The starting design is a nanobody (VHH) that sits on a patch made mostly of loops in its target, a beta/gamma crystallin 'Greek key' domain-containing protein from Coccomyxa. Nothing here is measured in the laboratory: structures and outcomes alike are computed predictions.

Target sequence: MKAVHVILFAALATLCAARELKQATTGRVTFFDNTNYSGGGQAFEARVPASGCGDCNDLNFVRTNSWESYTSNAGNYIVLYDGHFCTGTASGQLPAKQGPIRGSLADSVDSFKLCN

Starting nanobody: QVQLVESGGGSVQAGGSLRLSCAASGRTFSSYIMAWFRQAPGKERENVAVIGPTGSNAYYAESVKGRFTISRDNAKNTVYLQMNSLKPEDTAVYYCAAVLPGRKNLLDPSEWDYWGQGTQVTVSS

Residues are numbered sequentially along each chain, not by an antibody scheme. Binder Ile33 in CDR1 and Val50, Pro53 and Asn57 in CDR2 gather around target Phe85, and Asn57 also hydrogen-bonds to the backbone of target Cys56. Target Phe61 is covered by binder Val50 and Tyr59 and by Leu106 and Leu107 of CDR3. From the same loop, Pro101 rests on target Thr87, and Lys104 forms a salt bridge with target Asp110. Each trial makes substitutions in the best design so far, the parent, and is compared with it.

Trial 1 introduces Y32L/N105A. Binder Tyr32 in CDR1 has no stable contact with the target, while Asn105 in CDR3 lies against target Val62. The variant ranks better and becomes the parent. Leu32 makes no lasting contact either, but Ala105 and Lys104 now touch target Arg63, and binder Asp108 and Glu111 form salt bridges with it. Binder Leu107 leaves target Val62. The small alanine may make room for the arginine, although its effect cannot be separated from that of Y32L.

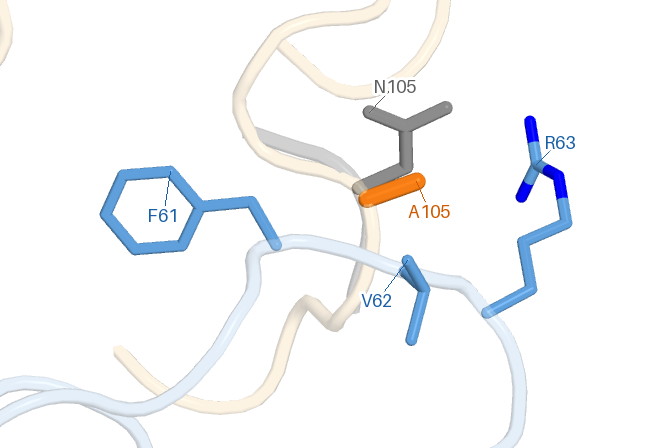
N105A beside target Phe61, Val62 and Arg63, with the old side chain in gray, the new one in orange and target residues in blue. Each close-up shows one of several predicted models, with close polar atoms joined by dashes; the discussion ignores those that don't recur across predictions.

Trial 2 tests K104I/L107W. Besides its salt bridge and its contact with Arg63, binder Lys104 hydrogen-bonds to the backbones of target Asp82 and Ser108 and, through its own backbone, to target His84. Leu107 touches target Phe61. By the model, the variant is far less likely to bind, and no reliable pose emerges. Isoleucine cannot replace the polar bonds of the lysine amino group, and tryptophan may be too bulky; either could be responsible.

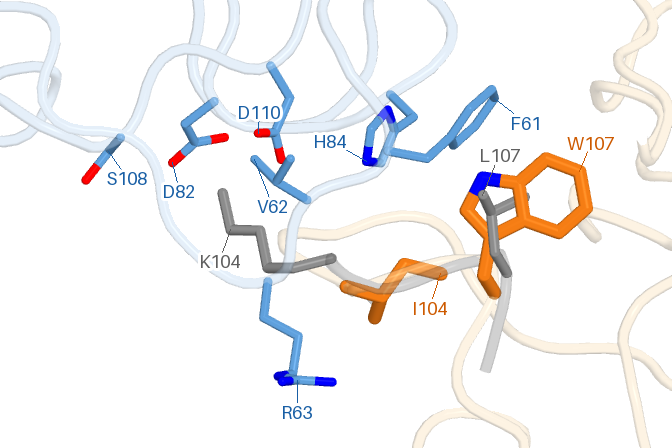
K104I/L107W among target Phe61, Arg63, Asp82, His84, Ser108 and Asp110.

In trial 3, N57M/E111T replaces the binder asparagine that meets target Cys56 and Phe85, along with the glutamate paired with target Arg63. The modelled interface deteriorates sharply. Met57 lies against target Cys56, Asp58 and Phe85 but lacks the hydrogen bond, and Thr111 has no steady partner. The added packing apparently does not make up for the lost polar interactions.

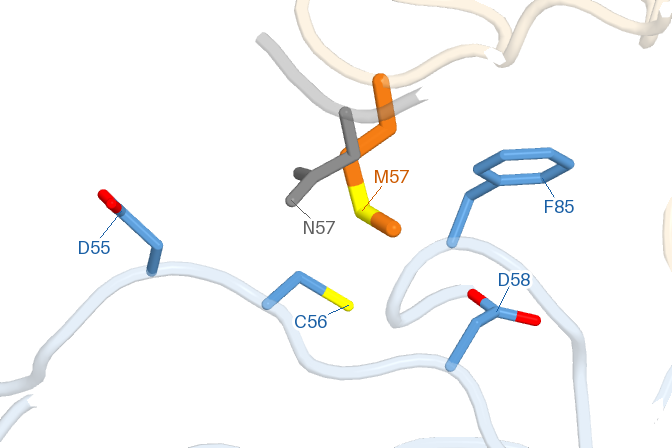
N57M with target Cys56, Asp58 and Phe85.

Trial 4 makes L106F/D108E in CDR3, where Leu106 contacts target Phe61 and His84 and Asp108 pairs with target Arg63. The combination is predicted to be strongly deleterious. Phe106 additionally reaches target Phe85, and Leu107 returns to target Val62, but binder residues 104, 105, 108 and 111 all lose Arg63. The larger ring, the longer acid or both may shift the loop away from the arginine.

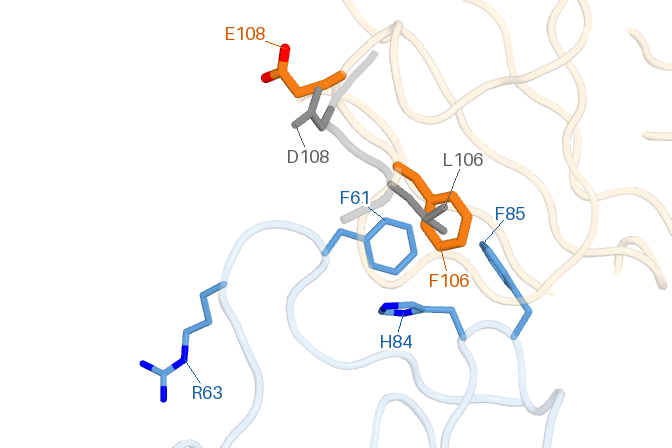
L106F/D108E with target Phe61, Arg63, His84 and Phe85.

Trial 5, L107A/S110K, changes a binder leucine that rests on target Phe61 and a serine that only grazes target Arg63. The variant ranks worse. Neither new residue holds a contact, and the salt bridges from binder Asp108 and Glu111 disappear, although Val50 picks up target Phe61. Alanine is probably too short to cover the ring, and lysine may repel the arginine or compete for its acidic partners.

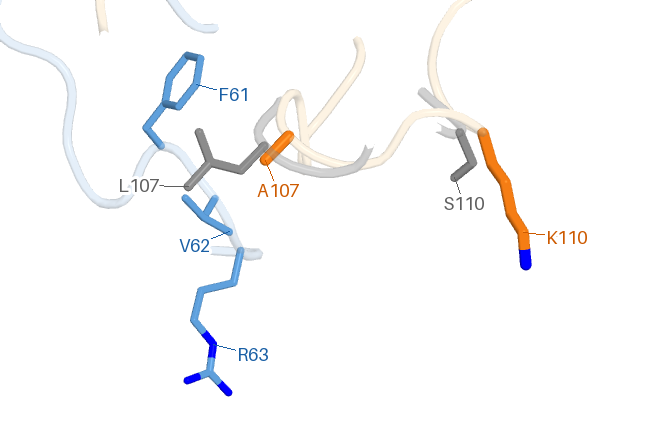
L107A/S110K near target Phe61, Val62 and Arg63.

Trial 6 applies D108E/E111K to the two binder acids paired with target Arg63. Binding becomes less likely, by the model. Both salt bridges go, as do the contacts of binder Lys104 and Ala105 with the arginine and the hydrogen bond from Lys104 to target His84. Reversing a charge next to an arginine is a plausible cause, though it is not tested alone.

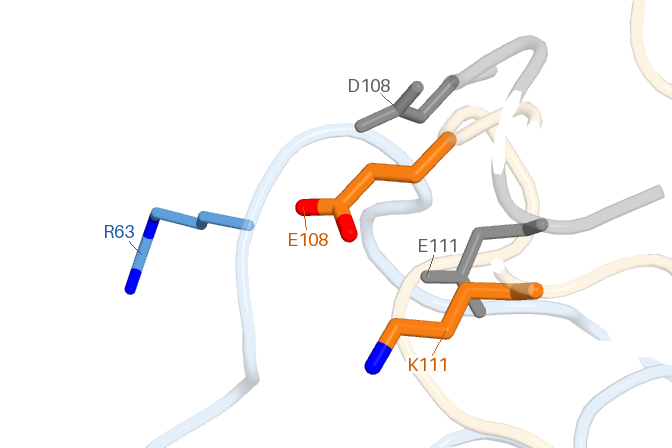
D108E/E111K beside target Arg63.

Trial 7 combines I33V/R103Y. Binder Ile33 leans on target Phe85, and Arg103 in CDR3 makes only marginal contact with target His84. The variant ranks far worse and cannot be placed on the target with confidence. Valine may cover Phe85 less well, or tyrosine may disturb CDR3, but the parent's contacts do not explain so large an effect.

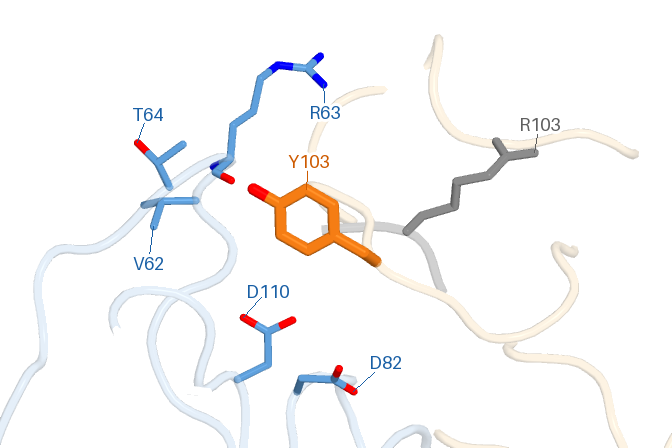
R103Y laid onto the parent's pose, near target Arg63, Asp82 and Asp110.

Trial 8 introduces L107F/P109D in CDR3. Leu107 touches target Phe61, whereas Pro109 has no consistent partner. The modelled interface improves, and both substitutions are carried forward. Phe107 keeps the contact with Phe61, binder Val50 regains it, and Asp109 makes no steady contact. Ring-to-ring packing may suit this spot, while replacing proline with aspartate could relax the loop or add useful negative charge. The credit cannot be divided between them.

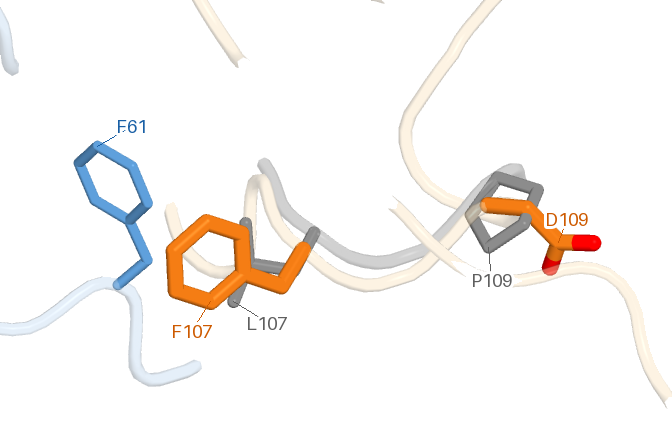
L107F/P109D with target Phe61.

Trial 9 tests Y59I/L106Q. In the new parent, binder Tyr59 hydrogen-bonds to the backbone and side chain of target Asp58 and lies against that residue, Phe61 and Phe85. Binder Leu106 contacts target Phe61 and His84. The pair is predicted to be highly deleterious, leaving no dependable pose. Isoleucine has neither the ring nor the hydroxyl of tyrosine, and glutamine brings a polar amide to an aromatic surface, so both may contribute.

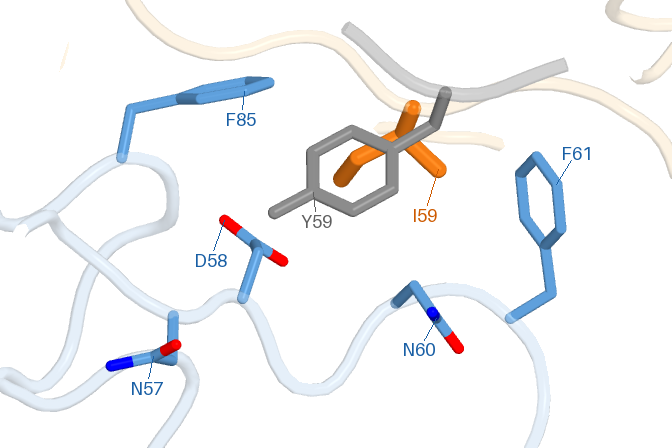
Y59I with target Asp58, Phe61 and Phe85.

In trial 10, I33L/Y59D alters the binder isoleucine on target Phe85 and the tyrosine spanning target Asp58, Phe61 and Phe85. The model finds this variant much less likely to bind, and its placement is uncertain. Aspartate gives up the aromatic packing and would probably be repelled by Asp58. The different branching of leucine may add to the cost.

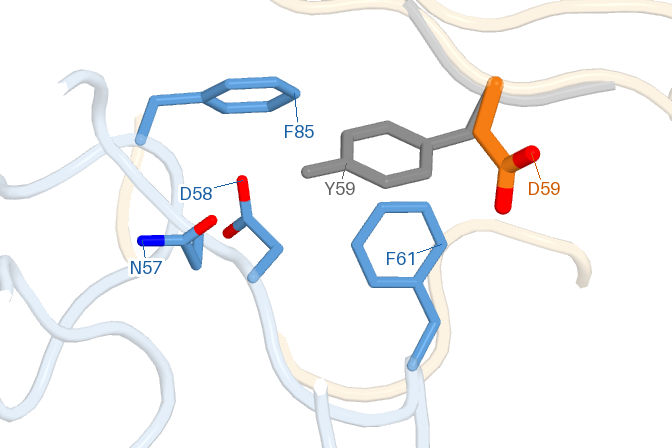
Y59D laid onto the parent's pose, with target Asp58, Phe61 and Phe85.

Trial 11 makes G52D/F107L. Binder Gly52 in CDR2 just brushes target Phe85, and Phe107 rests on target Phe61. The modelled interface deteriorates greatly. Leu107 still meets Phe61 and Asp52 now lies against Phe85, but binder Val50 loses Phe61, Pro53 loses Phe85, and Asn57 loses its hydrogen bond to target Cys56. These losses suggest that a charged side chain at position 52 crowds CDR2, although the return to leucine may also matter.

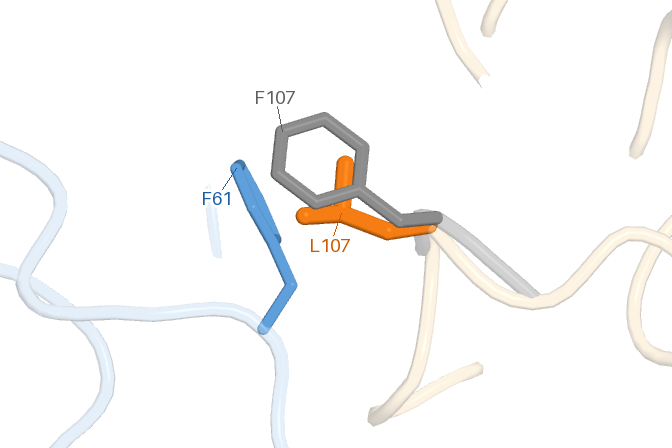
F107L beside target Phe61.

Trial 12, A105P/D108E, changes two binder residues that engage target Arg63, the alanine by packing and the aspartate by a salt bridge. It ranks far below the parent and yields no trustworthy pose. Proline restricts the backbone and removes an amide hydrogen, which could distort the stretch carrying binder Lys104 and Leu106. The share due to D108E is unknown.

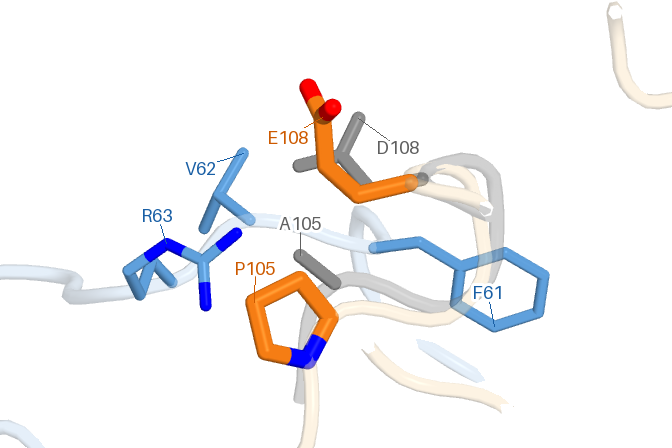
A105P/D108E laid onto the parent's pose, with target Phe61, Val62 and Arg63.

Trial 13 combines I33L/G52D, both beside target Phe85, which the binder isoleucine contacts and the glycine hardly reaches. The predicted effect is strongly deleterious, and the model settles on no clear binding geometry. Each substitution has already appeared in a much poorer variant, which suggests little tolerance for reshaping around Phe85, but neither is isolated.

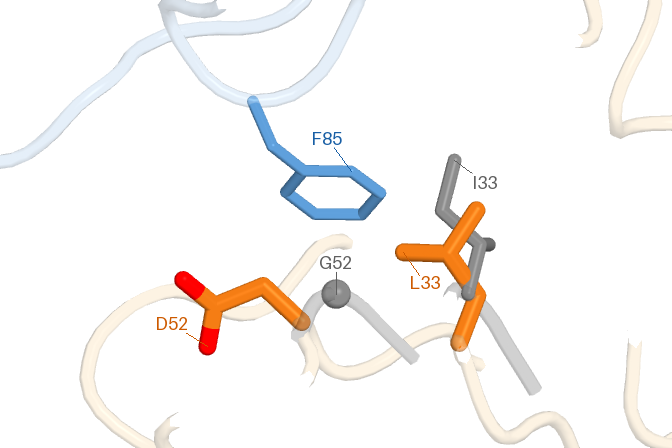
I33L/G52D around target Phe85.

Trial 14 applies Y59I/R103Y to the binder tyrosine that contacts target Asp58, Phe61 and Phe85 and to the arginine at the edge of target His84. By the model, binding is far less likely, with no reliable pose to inspect. Loss of the tyrosine's ring and hydrogen bonds is the simplest explanation, though R103Y also appears in trial 7 and may carry its own penalty.

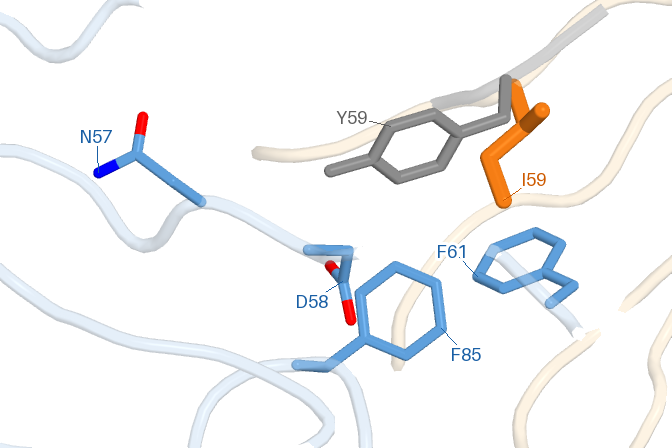
Y59I laid onto the parent's pose, with target Asp58, Phe61 and Phe85.

Trial 15 tests Y59E/K104R. Binder Tyr59 bonds to target Asp58, and Lys104 bonds to target Asp82, His84, Ser108 and Asp110. The variant ranks much worse, and its position on the target is unresolved. Glutamate would bring like charge toward Asp58. Arginine preserves the positive charge, but its broad guanidinium group may not fit where the compact lysine tip does.

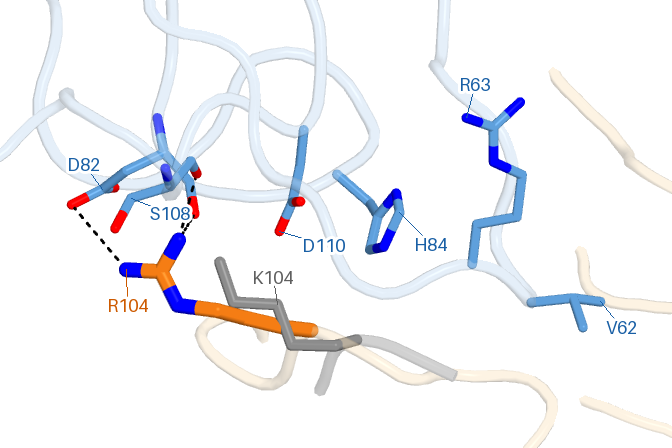
K104R among target Arg63, Asp82, His84, Ser108 and Asp110.

Trial 16 introduces D108E/S110D. Binder Asp108 forms a salt bridge with target Arg63, which Ser110 only skims. The pair is predicted to be beneficial and is retained. Glu108 lies against the arginine, the binder's new Asp110 forms a salt bridge with it, and Ala105 gains a contact with target Val62. Since D108E also occurs in three poorer variants, the acid at binder position 110 probably makes the difference, alone or together with Glu108.

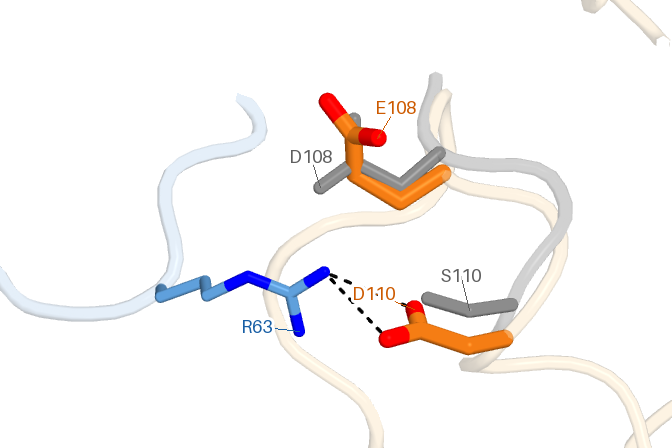
D108E/S110D beside target Arg63.

The design from trial 16 is the best overall. It carries Y32L/N105A/L107F/D108E/P109D/S110D, ranks far better than the starting design and has a confidently predicted interface.

Final nanobody: QVQLVESGGGSVQAGGSLRLSCAASGRTFSSLIMAWFRQAPGKERENVAVIGPTGSNAYYAESVKGRFTISRDNAKNTVYLQMNSLKPEDTAVYYCAAVLPGRKALFEDDEWDYWGQGTQVTVSS

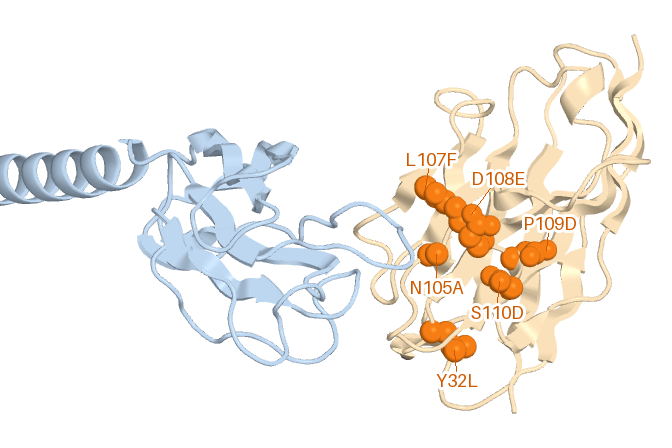
The whole final complex, with the target in pale blue, the binder in pale orange and the side chains that differ from the start as orange spheres.

For this target, the predictions favor a binder that covers Phe61 and Phe85 with closely fitted nonpolar side chains and secures the edges with polar bonds. The cover comes from binder Ile33, Val50, Pro53, Tyr59, Leu106 and Phe107, with glycine leaving room at position 52. Binder Asn57 bonds to the backbone of target Cys56, Tyr59 to target Asp58, and Lys104 to the site formed by target Asp82, Ser108 and Asp110. Target Arg63 appears best served by a small alanine at binder position 105 and by acids at 108, 110 and 111.

The predictions disfavor variants that replace binder Tyr59 or Lys104, reshape positions 33, 52, 57, 103 or 106, put proline at 105, put alanine or tryptophan at 107, or bring lysine to 110 or 111. Because every trial changes two residues, these single-position preferences remain inferences. The predicted gains all come from designs that keep CDR2, Lys104 and Leu106 intact while adjusting the CDR3 residues around them.